Researcher: The target is a bacterial BON domain-containing protein, and the site combines exposed strands, bearing valine, histidine, tyrosine and serine, with charged residues nearby. How can a minibinder cover that surface while satisfying polar groups that would otherwise bond to water?
The target sequence is MSDEFSRYETNRRVKQILVSRNVDMTKINYSCVNKTIHFYGSLSKLSQEDLSLPNIEALVSELMNLPHVSNIQFDLDNWFISAEPGDVSITRVGGKSIDKHQGKKDQSE
The starting binder is PPLSKRNRRKVKRLYRRYRNGEITWGQMHQQALAATGATAQQLDDWLNRAADAWEAGELDRLQ

Backbone model:
């Protein structure tokens, strides 16, 4: 079907974006289903350096510009990422709140 | 090759749990790979059909 070709191309481009930014492909998984890219696992670099916020912002922007992608969902262990058109939010999981987990709204997810 | 009938049954149950909010996509996907031994491509091909069927209210009839 025509949607299969679109998903195959999307998978290829997602891989290219991640590899070009030196993401450790052994720690992250993605699945392109129904025009949505789903990420899970951990978003880490192959190198000893952590991804910076600007690096992640650029990565997300590239993904949002892919053709035939309507939505991106993140279910990562180390980052909370919400990616909506015009509204991208990135927070490291376990980032400090004033009351740790007693803030319970922002870090439980 | 496509998923076996038994494996499609296992994945359908996990997918329903995901859609019902009981587990996340990552939990569903990881558990489905572990339970079936399928490749990610085999699983995602079926999941795309499952997503279309869910949107159409036809998941129960999906093979």
């Amino acid at each position: 079907m025509s949607d299969e070709f679109s998903r195959y191309e999307t998978n290829r481009r997602v891989k290219q974006i991640l590899v070009s930014r030196n993401v450790d492909m052994t720690k992250i998984n993605y699945s392109c289903v129904n025009k949505t890219i789903h990420f899970y696992g951990s978003l880490s670099k192959l190198s000893q350096e952590d991804l910076s916020l600007p690096n992640i912002e650029a990565l997300v922007s590239e993904l949002m510009n892919l053709p035939h992608v309507s939505n991106i969902q993140f279910d990562l262990d180390n980052w909370f990422i919400s990616a909506e058109p015009g509204d991208v939010s990135i927070t490291r999981v376990g980032g400090k709140s004033i009351d740790k987990h007693q803030g319970k709204k922002d870090q439980s997810e | 090759p496509p998923l076996s009938k038994r494996n499609r049954r296992k994945v359908k149950r996990l997918y329903r749990r995901y859609r019902n909010g009981e587990i996340t996509w990552g939990q569903m996907h990881q558990q489905a790979l572990a339970a079936t031994g399928a490749t990610a491509q085999q699983l995602d091909d079926w999941l795309n059909r499952a997503a279309d069927a869910w949107e159409a209210g036809e998941l129960d009839r999906l093979q």

Modeller: Its second and third helices face the site. Every structure here, and every gain, loss or lack of change, is a computed estimate rather than a measurement. Each candidate is compared with the parent sequence, meaning the best design so far.

Researcher: Take histidine 29 to glutamine with aspartate 52 to glutamine. The binder's His29 rests on the target's Ser31 and Tyr40 and hydrogen-bonds to the tyrosine, while Asp52 grazes the target's Asn34.

Modeller: The modelled interaction gets much weaker, and no reliable pose emerges. Glutamine can hydrogen-bond but lacks a flat ring, which may matter beside Tyr40, though either swap could be responsible.

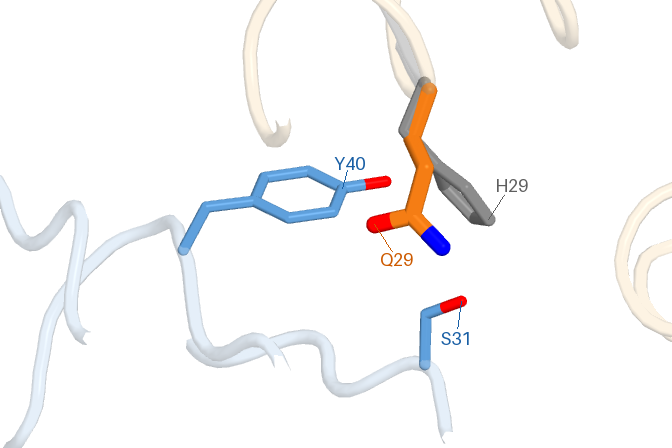
Histidine 29 to glutamine, overlaid on the parent's pose near Ser31 and Tyr40, with the old side chain gray, the new one orange and target residues blue. The close-ups each come from a single predicted structure, whose polar contacts are dashed; some don't hold up in repeat predictions, and the text doesn't count them.

Researcher: What about aspartate 44 to glutamine with asparagine 48 to serine? Asp44 touches and hydrogen-bonds to the target's Ser31. Asn48 lies against the target's Arg7 and bonds to the backbone of its Asn34.

Modeller: This pair greatly weakens the modelled interaction. Gln44 bonds to the target's Cys32 backbone instead, and Ser48 reaches Asn34 through its own backbone. The lost contacts with Ser31 and Arg7 may be worth more than these replacements.

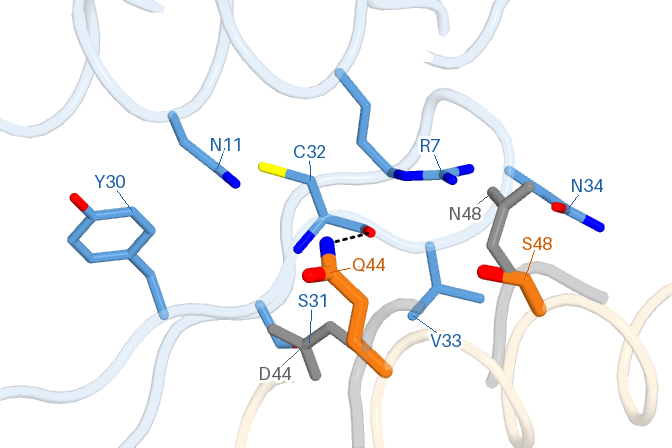
Aspartate 44 to glutamine and asparagine 48 to serine, with the target's Arg7, Ser31, Cys32 and Asn34.

Researcher: The binder's Trp25 lies across the target's Ser31, Val33, His38 and Tyr40, and Leu33 just brushes Tyr40. How does tryptophan 25 to tyrosine fare with leucine 33 to methionine?

Modeller: The modelled interaction gets weaker. Tyr25 keeps Ser31 and His38, adding a hydrogen bond to the serine, but loses Val33 and Tyr40. Met33 stays as marginal as the leucine, so the smaller ring at 25 is the likelier cause.

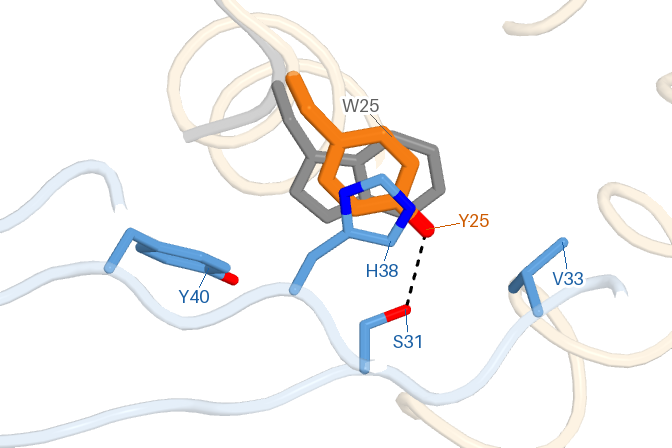
Tryptophan 25 to tyrosine, with the target's Ser31, Val33, His38 and Tyr40.

Researcher: Suppose we pair tryptophan 25 to phenylalanine with asparagine 48 to aspartate, changing the ring over the strands and the amide that bonds to Asn34.

Modeller: The result is a far weaker modelled interaction, with no dependable placement. Phenylalanine covers less surface, and aspartate cannot donate a hydrogen bond as asparagine does. Either could contribute.

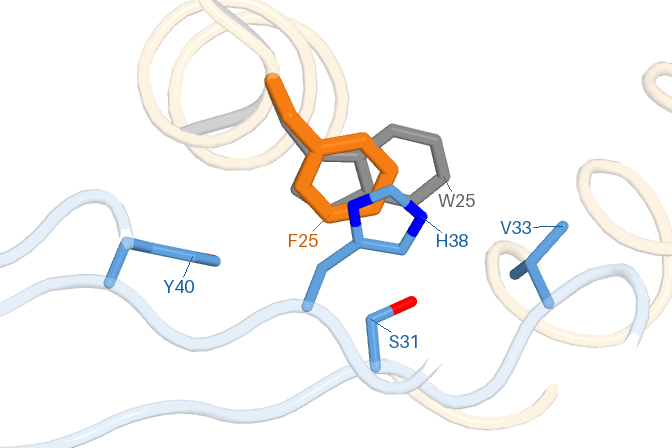
Tryptophan 25 to phenylalanine, overlaid on the parent's pose by the target's Ser31, Val33, His38 and Tyr40.

Researcher: And tryptophan 25 to glutamine with aspartate 44 to valine? Both original residues contact the target's Ser31.

Modeller: The binder's position becomes uncertain as the modelled interaction gets much weaker. Glutamine is probably a poor cover for the strands, and valine's side chain cannot hydrogen-bond to the serine.

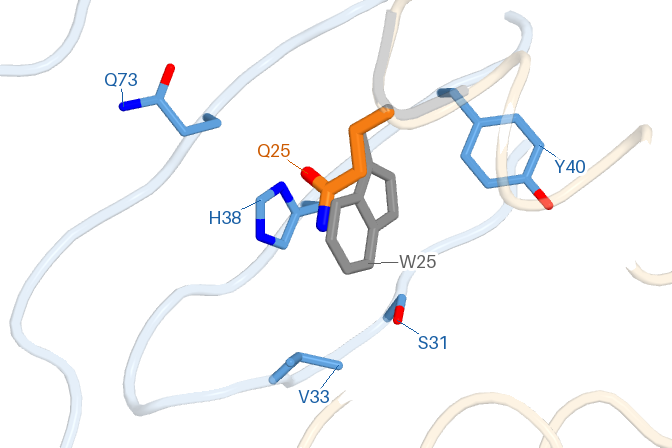
Tryptophan 25 to glutamine, superimposed on the parent's pose near the target's Ser31, Val33, His38 and Tyr40.

Researcher: Another candidate combines tryptophan 25 to glutamine with asparagine 48 to tryptophan. One indole leaves the strands, and another replaces the amide by Arg7 and Asn34.

Modeller: Again the modelled interaction is far weaker, without a trustworthy pose. An indole on the third helix seemingly cannot stand in for one on the second, and it may crowd the Asn34 loop.

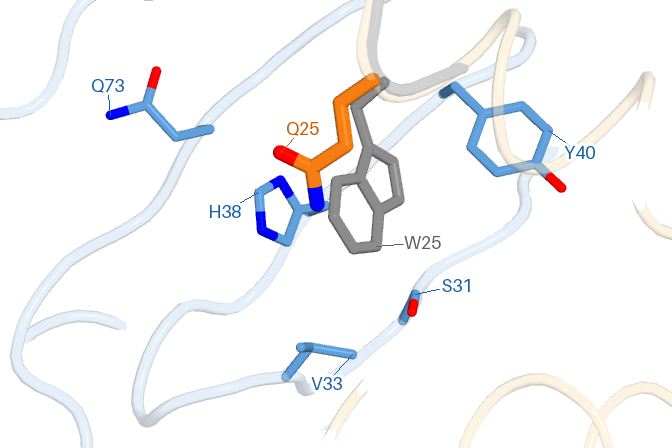
Tryptophan 25 to glutamine in this candidate, overlaid on the parent's pose beside the target's Val33, His38 and Tyr40.

Researcher: The binder's Leu47 sits against the target's Val33, and its neighbour Asn48 meets Arg7 and Asn34. What follows from leucine 47 to proline with asparagine 48 to alanine?

Modeller: A large weakening of the modelled interaction, and no settled arrangement. Proline lacks the backbone NH that a helix uses and may distort this one, while alanine removes the side-chain amide.

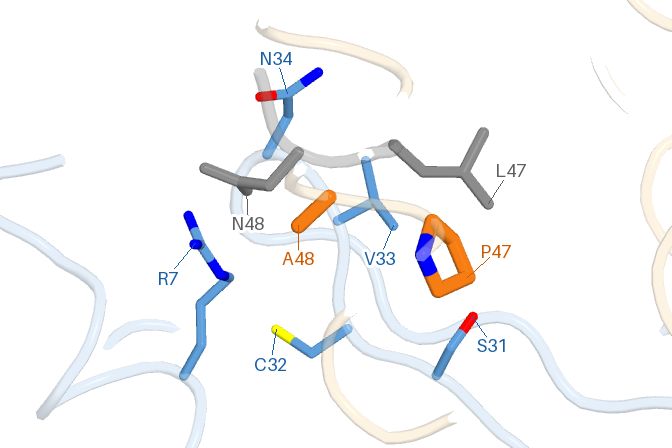
Leucine 47 to proline and asparagine 48 to alanine, with the target's Arg7, Val33 and Asn34.

Researcher: Consider tryptophan 25 to leucine with histidine 29 to leucine. Both rings lean on the target's Ser31 and Tyr40.

Modeller: The modelled interaction weakens sharply, leaving the pose in doubt. Hydrophobicity alone appears insufficient, since leucine offers neither a flat face nor a side-chain hydrogen bond.

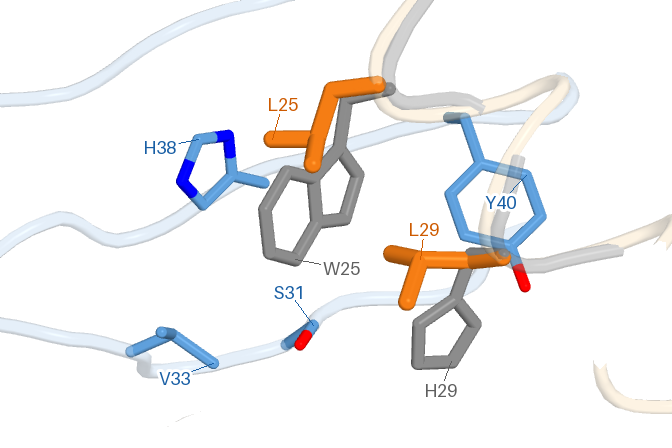
Tryptophan 25 to leucine and histidine 29 to leucine, overlaid on the parent's pose by the target's Ser31, Val33, His38 and Tyr40.

Researcher: What if those same contacts with Ser31 and Tyr40 pass to other aromatics, through tryptophan 25 to phenylalanine and histidine 29 to tyrosine?

Modeller: That also makes the modelled interaction much weaker, with no credible pose. Ring size and the placement of polar atoms probably matter beyond aromaticity itself.

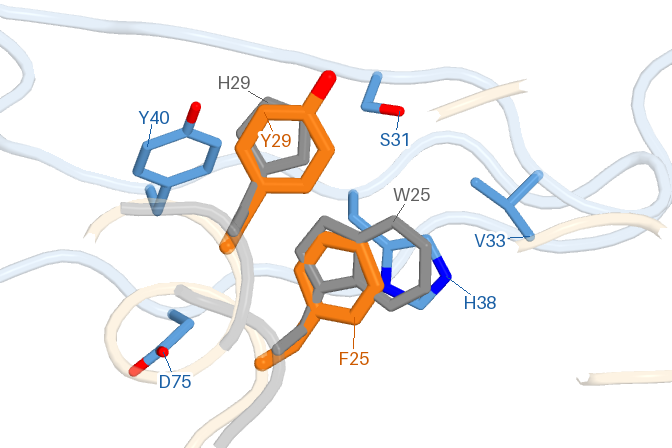
Tryptophan 25 to phenylalanine and histidine 29 to tyrosine, with the target's Ser31, Val33, His38 and Tyr40.

Researcher: Trp25 and Leu47 share the target's Val33. How about tryptophan 25 to methionine with leucine 47 to glutamate?

Modeller: No clear docking survives, and the modelled interaction is far weaker. Flexible methionine may not fill the indole's place, and glutamate would bring a charge against a nonpolar valine.

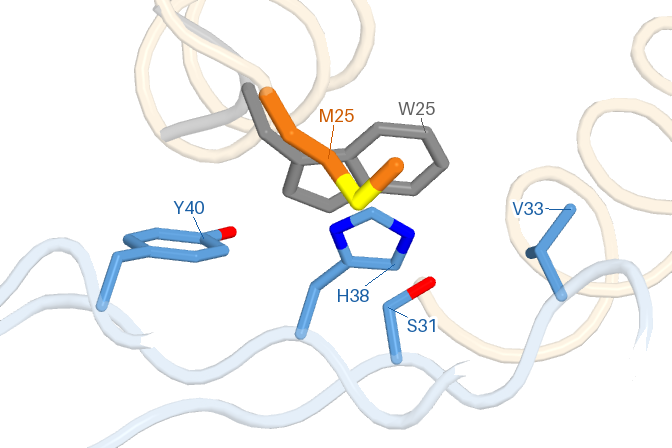
Tryptophan 25 to methionine, superimposed on the parent's pose near the target's Ser31, Val33, His38 and Tyr40.

Researcher: The binder's Asp45 forms a salt bridge with the target's Arg7 but lies near its similarly charged Glu4. Glu55 has no lasting target contact. What about aspartate 45 to histidine with glutamate 55 to tryptophan?

Modeller: The modelled interaction is essentially unchanged. His45 hydrogen-bonds to Glu4, and Trp55 only skims Asn34. Replacing a repulsion with a hydrogen bond may offset the lost salt bridge. The parent sequence stays.

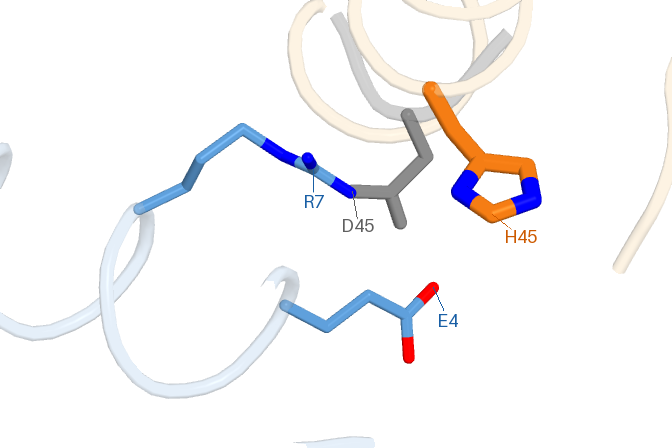
Aspartate 45 to histidine, with the target's Glu4 and Arg7.

Researcher: Take histidine 29 to asparagine with aspartate 45 to proline, replacing a partner of Tyr40 and a partner of Arg7.

Modeller: Here the modelled interaction gets much weaker, and the pose is unreliable. Since Asp45 can be replaced in the previous candidate, I suspect helix strain from proline, loss of the histidine ring, or both.

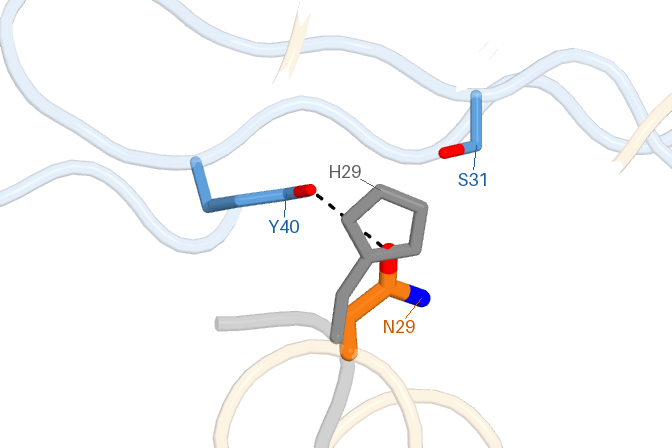
Histidine 29 to asparagine, with the target's Ser31 and Tyr40.

Researcher: What happens with tryptophan 25 to arginine and aspartate 52 to glutamate? The first position covers the strands, and the second scarcely reaches Asn34.

Modeller: A much weaker modelled interaction results, with no convincing pose. Arginine has a flat tip, but it is charged and flexible. It is the likelier culprit, given how mild and peripheral the other swap is.

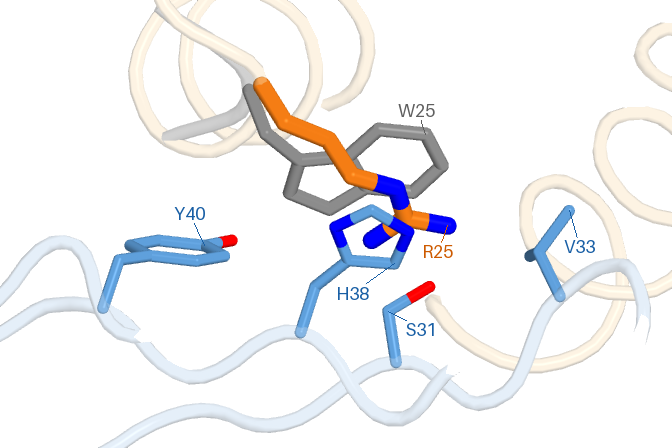
Tryptophan 25 to arginine, overlaid on the parent's pose by the target's Ser31, Val33, His38 and Tyr40.

Researcher: The binder's Gln27 makes glancing contact with the target's Asp75, and Asp44 bonds to Ser31. How do glutamine 27 to glutamate and aspartate 44 to proline do?

Modeller: They leave the modelled interaction far weaker and the placement unresolved. Glu27 could repel Asp75, while proline removes the serine's bonding partner and may bend the third helix.

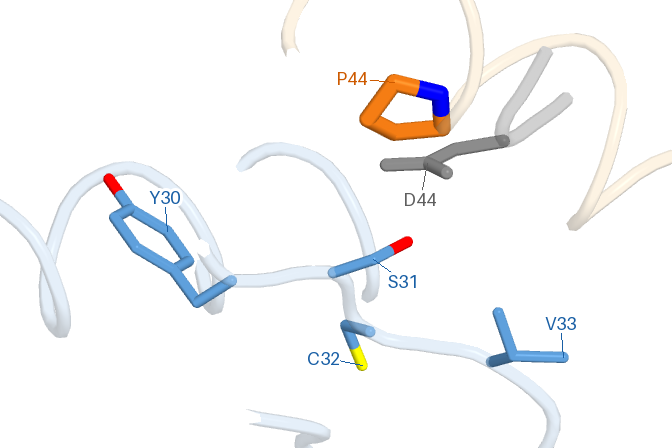
Aspartate 44 to proline, with the target's Tyr30, Ser31, Cys32 and Val33.

Researcher: Consider glutamine 30 to arginine with alanine 40 to glutamine. The binder's Gln30 hardly reaches the target's Tyr40, and its Ala40 makes no consistent contact.

Modeller: The modelled interaction gets stronger. Arg30 rests against Tyr40, and the binder's Gln40 hydrogen-bonds to the backbone of the target's Tyr30. Longer side chains seem to bridge gaps, though their separate contributions are unknown. Both swaps enter the parent sequence.

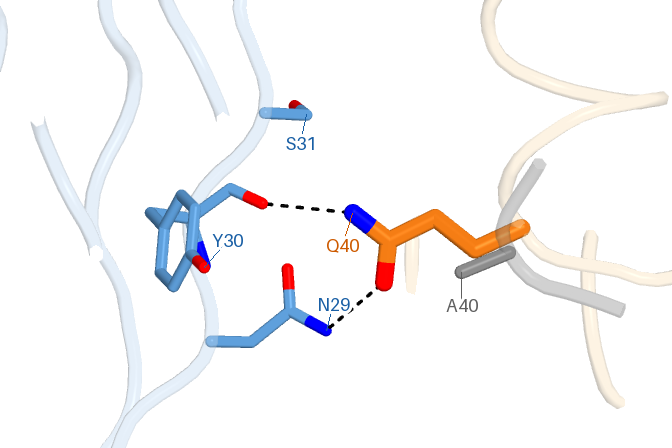
Alanine 40 to glutamine, with the target's Asn29, Tyr30 and Ser31.

Researcher: On that parent, what about glycine 26 to arginine with glutamine 41 to aspartate? Gly26 bonds through its backbone to the target's Asp75, and Gln41 has no persistent partner.

Modeller: This pair strengthens the modelled interaction and is kept. Arg26 lies against the target's Tyr40 and Asp75, bonds to the Asp75 backbone, and forms salt bridges with Asp75 and Asp77. Asp41 meets Arg7 through a salt bridge and a backbone hydrogen bond. Elsewhere, Trp25 gains packing on Ser31, and His29 and Gln40 gain hydrogen bonds to it, while the binder's Thr24 loses its bond to Asp75. Matching charges at both ends of the site plausibly explains the gain, though neither swap is isolated.

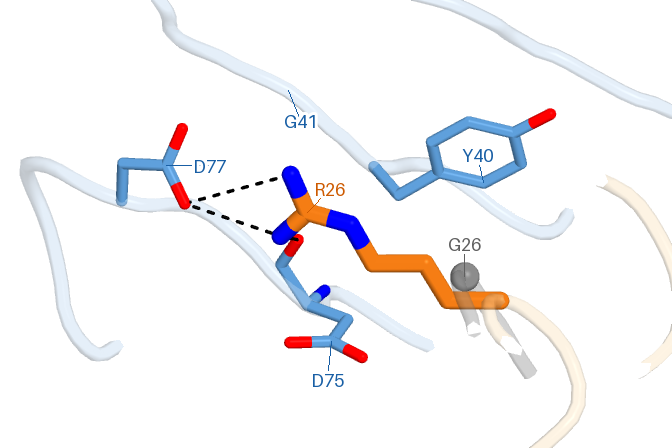
Glycine 26 to arginine, with the target's Tyr40, Gly41, Asp75 and Asp77.

Researcher: Which design comes out best overall?

Modeller: That one, carrying Arg26, Arg30, Gln40 and Asp41. Its modelled interaction is far stronger than the starting binder's, and its interface is predicted with confidence.
Its sequence is PPLSKRNRRKVKRLYRRYRNGEITWRQMHRQALAATGATQDQLDDWLNRAADAWEAGELDRLQ

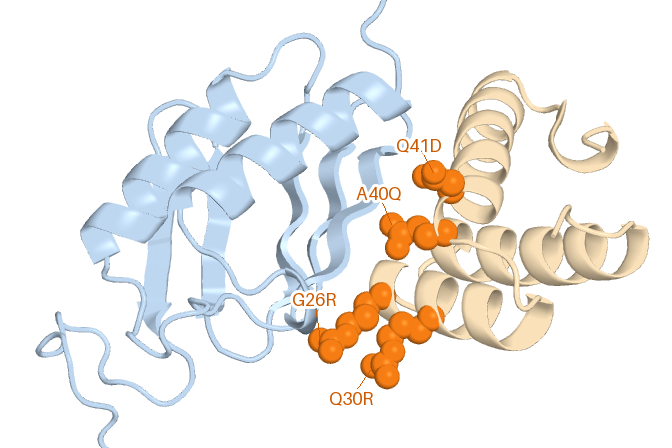
The whole final complex, with the target pale blue, the binder pale orange and side chains that differ from the start as orange spheres.

Researcher: So what does this target want from a binder?

Modeller: The predictions favor a broad indole at binder position 25 over the target's Ser31, Val33, His38 and Tyr40, with histidine at 29 bonding to Ser31 and Tyr40. Leu47 supplies nonpolar cover for Val33, while the amides of Gln40 and Asn48 suit the exposed backbone at Tyr30 and Asn34.

Around that core, they favor arginine at 26 facing Asp75 and Asp77, and at 30 against Tyr40. Aspartates at 41, 44 and 45 surround the target's Arg7, with Asp44 also bonding to Ser31, though 45 appears more flexible in what it accepts.

They disfavor replacing Trp25 or His29, giving up the polar contacts of Asp44 and Asn48, placing a charge against Val33, and putting proline in the third helix. Because the swaps come in pairs, each single-position preference remains an inference.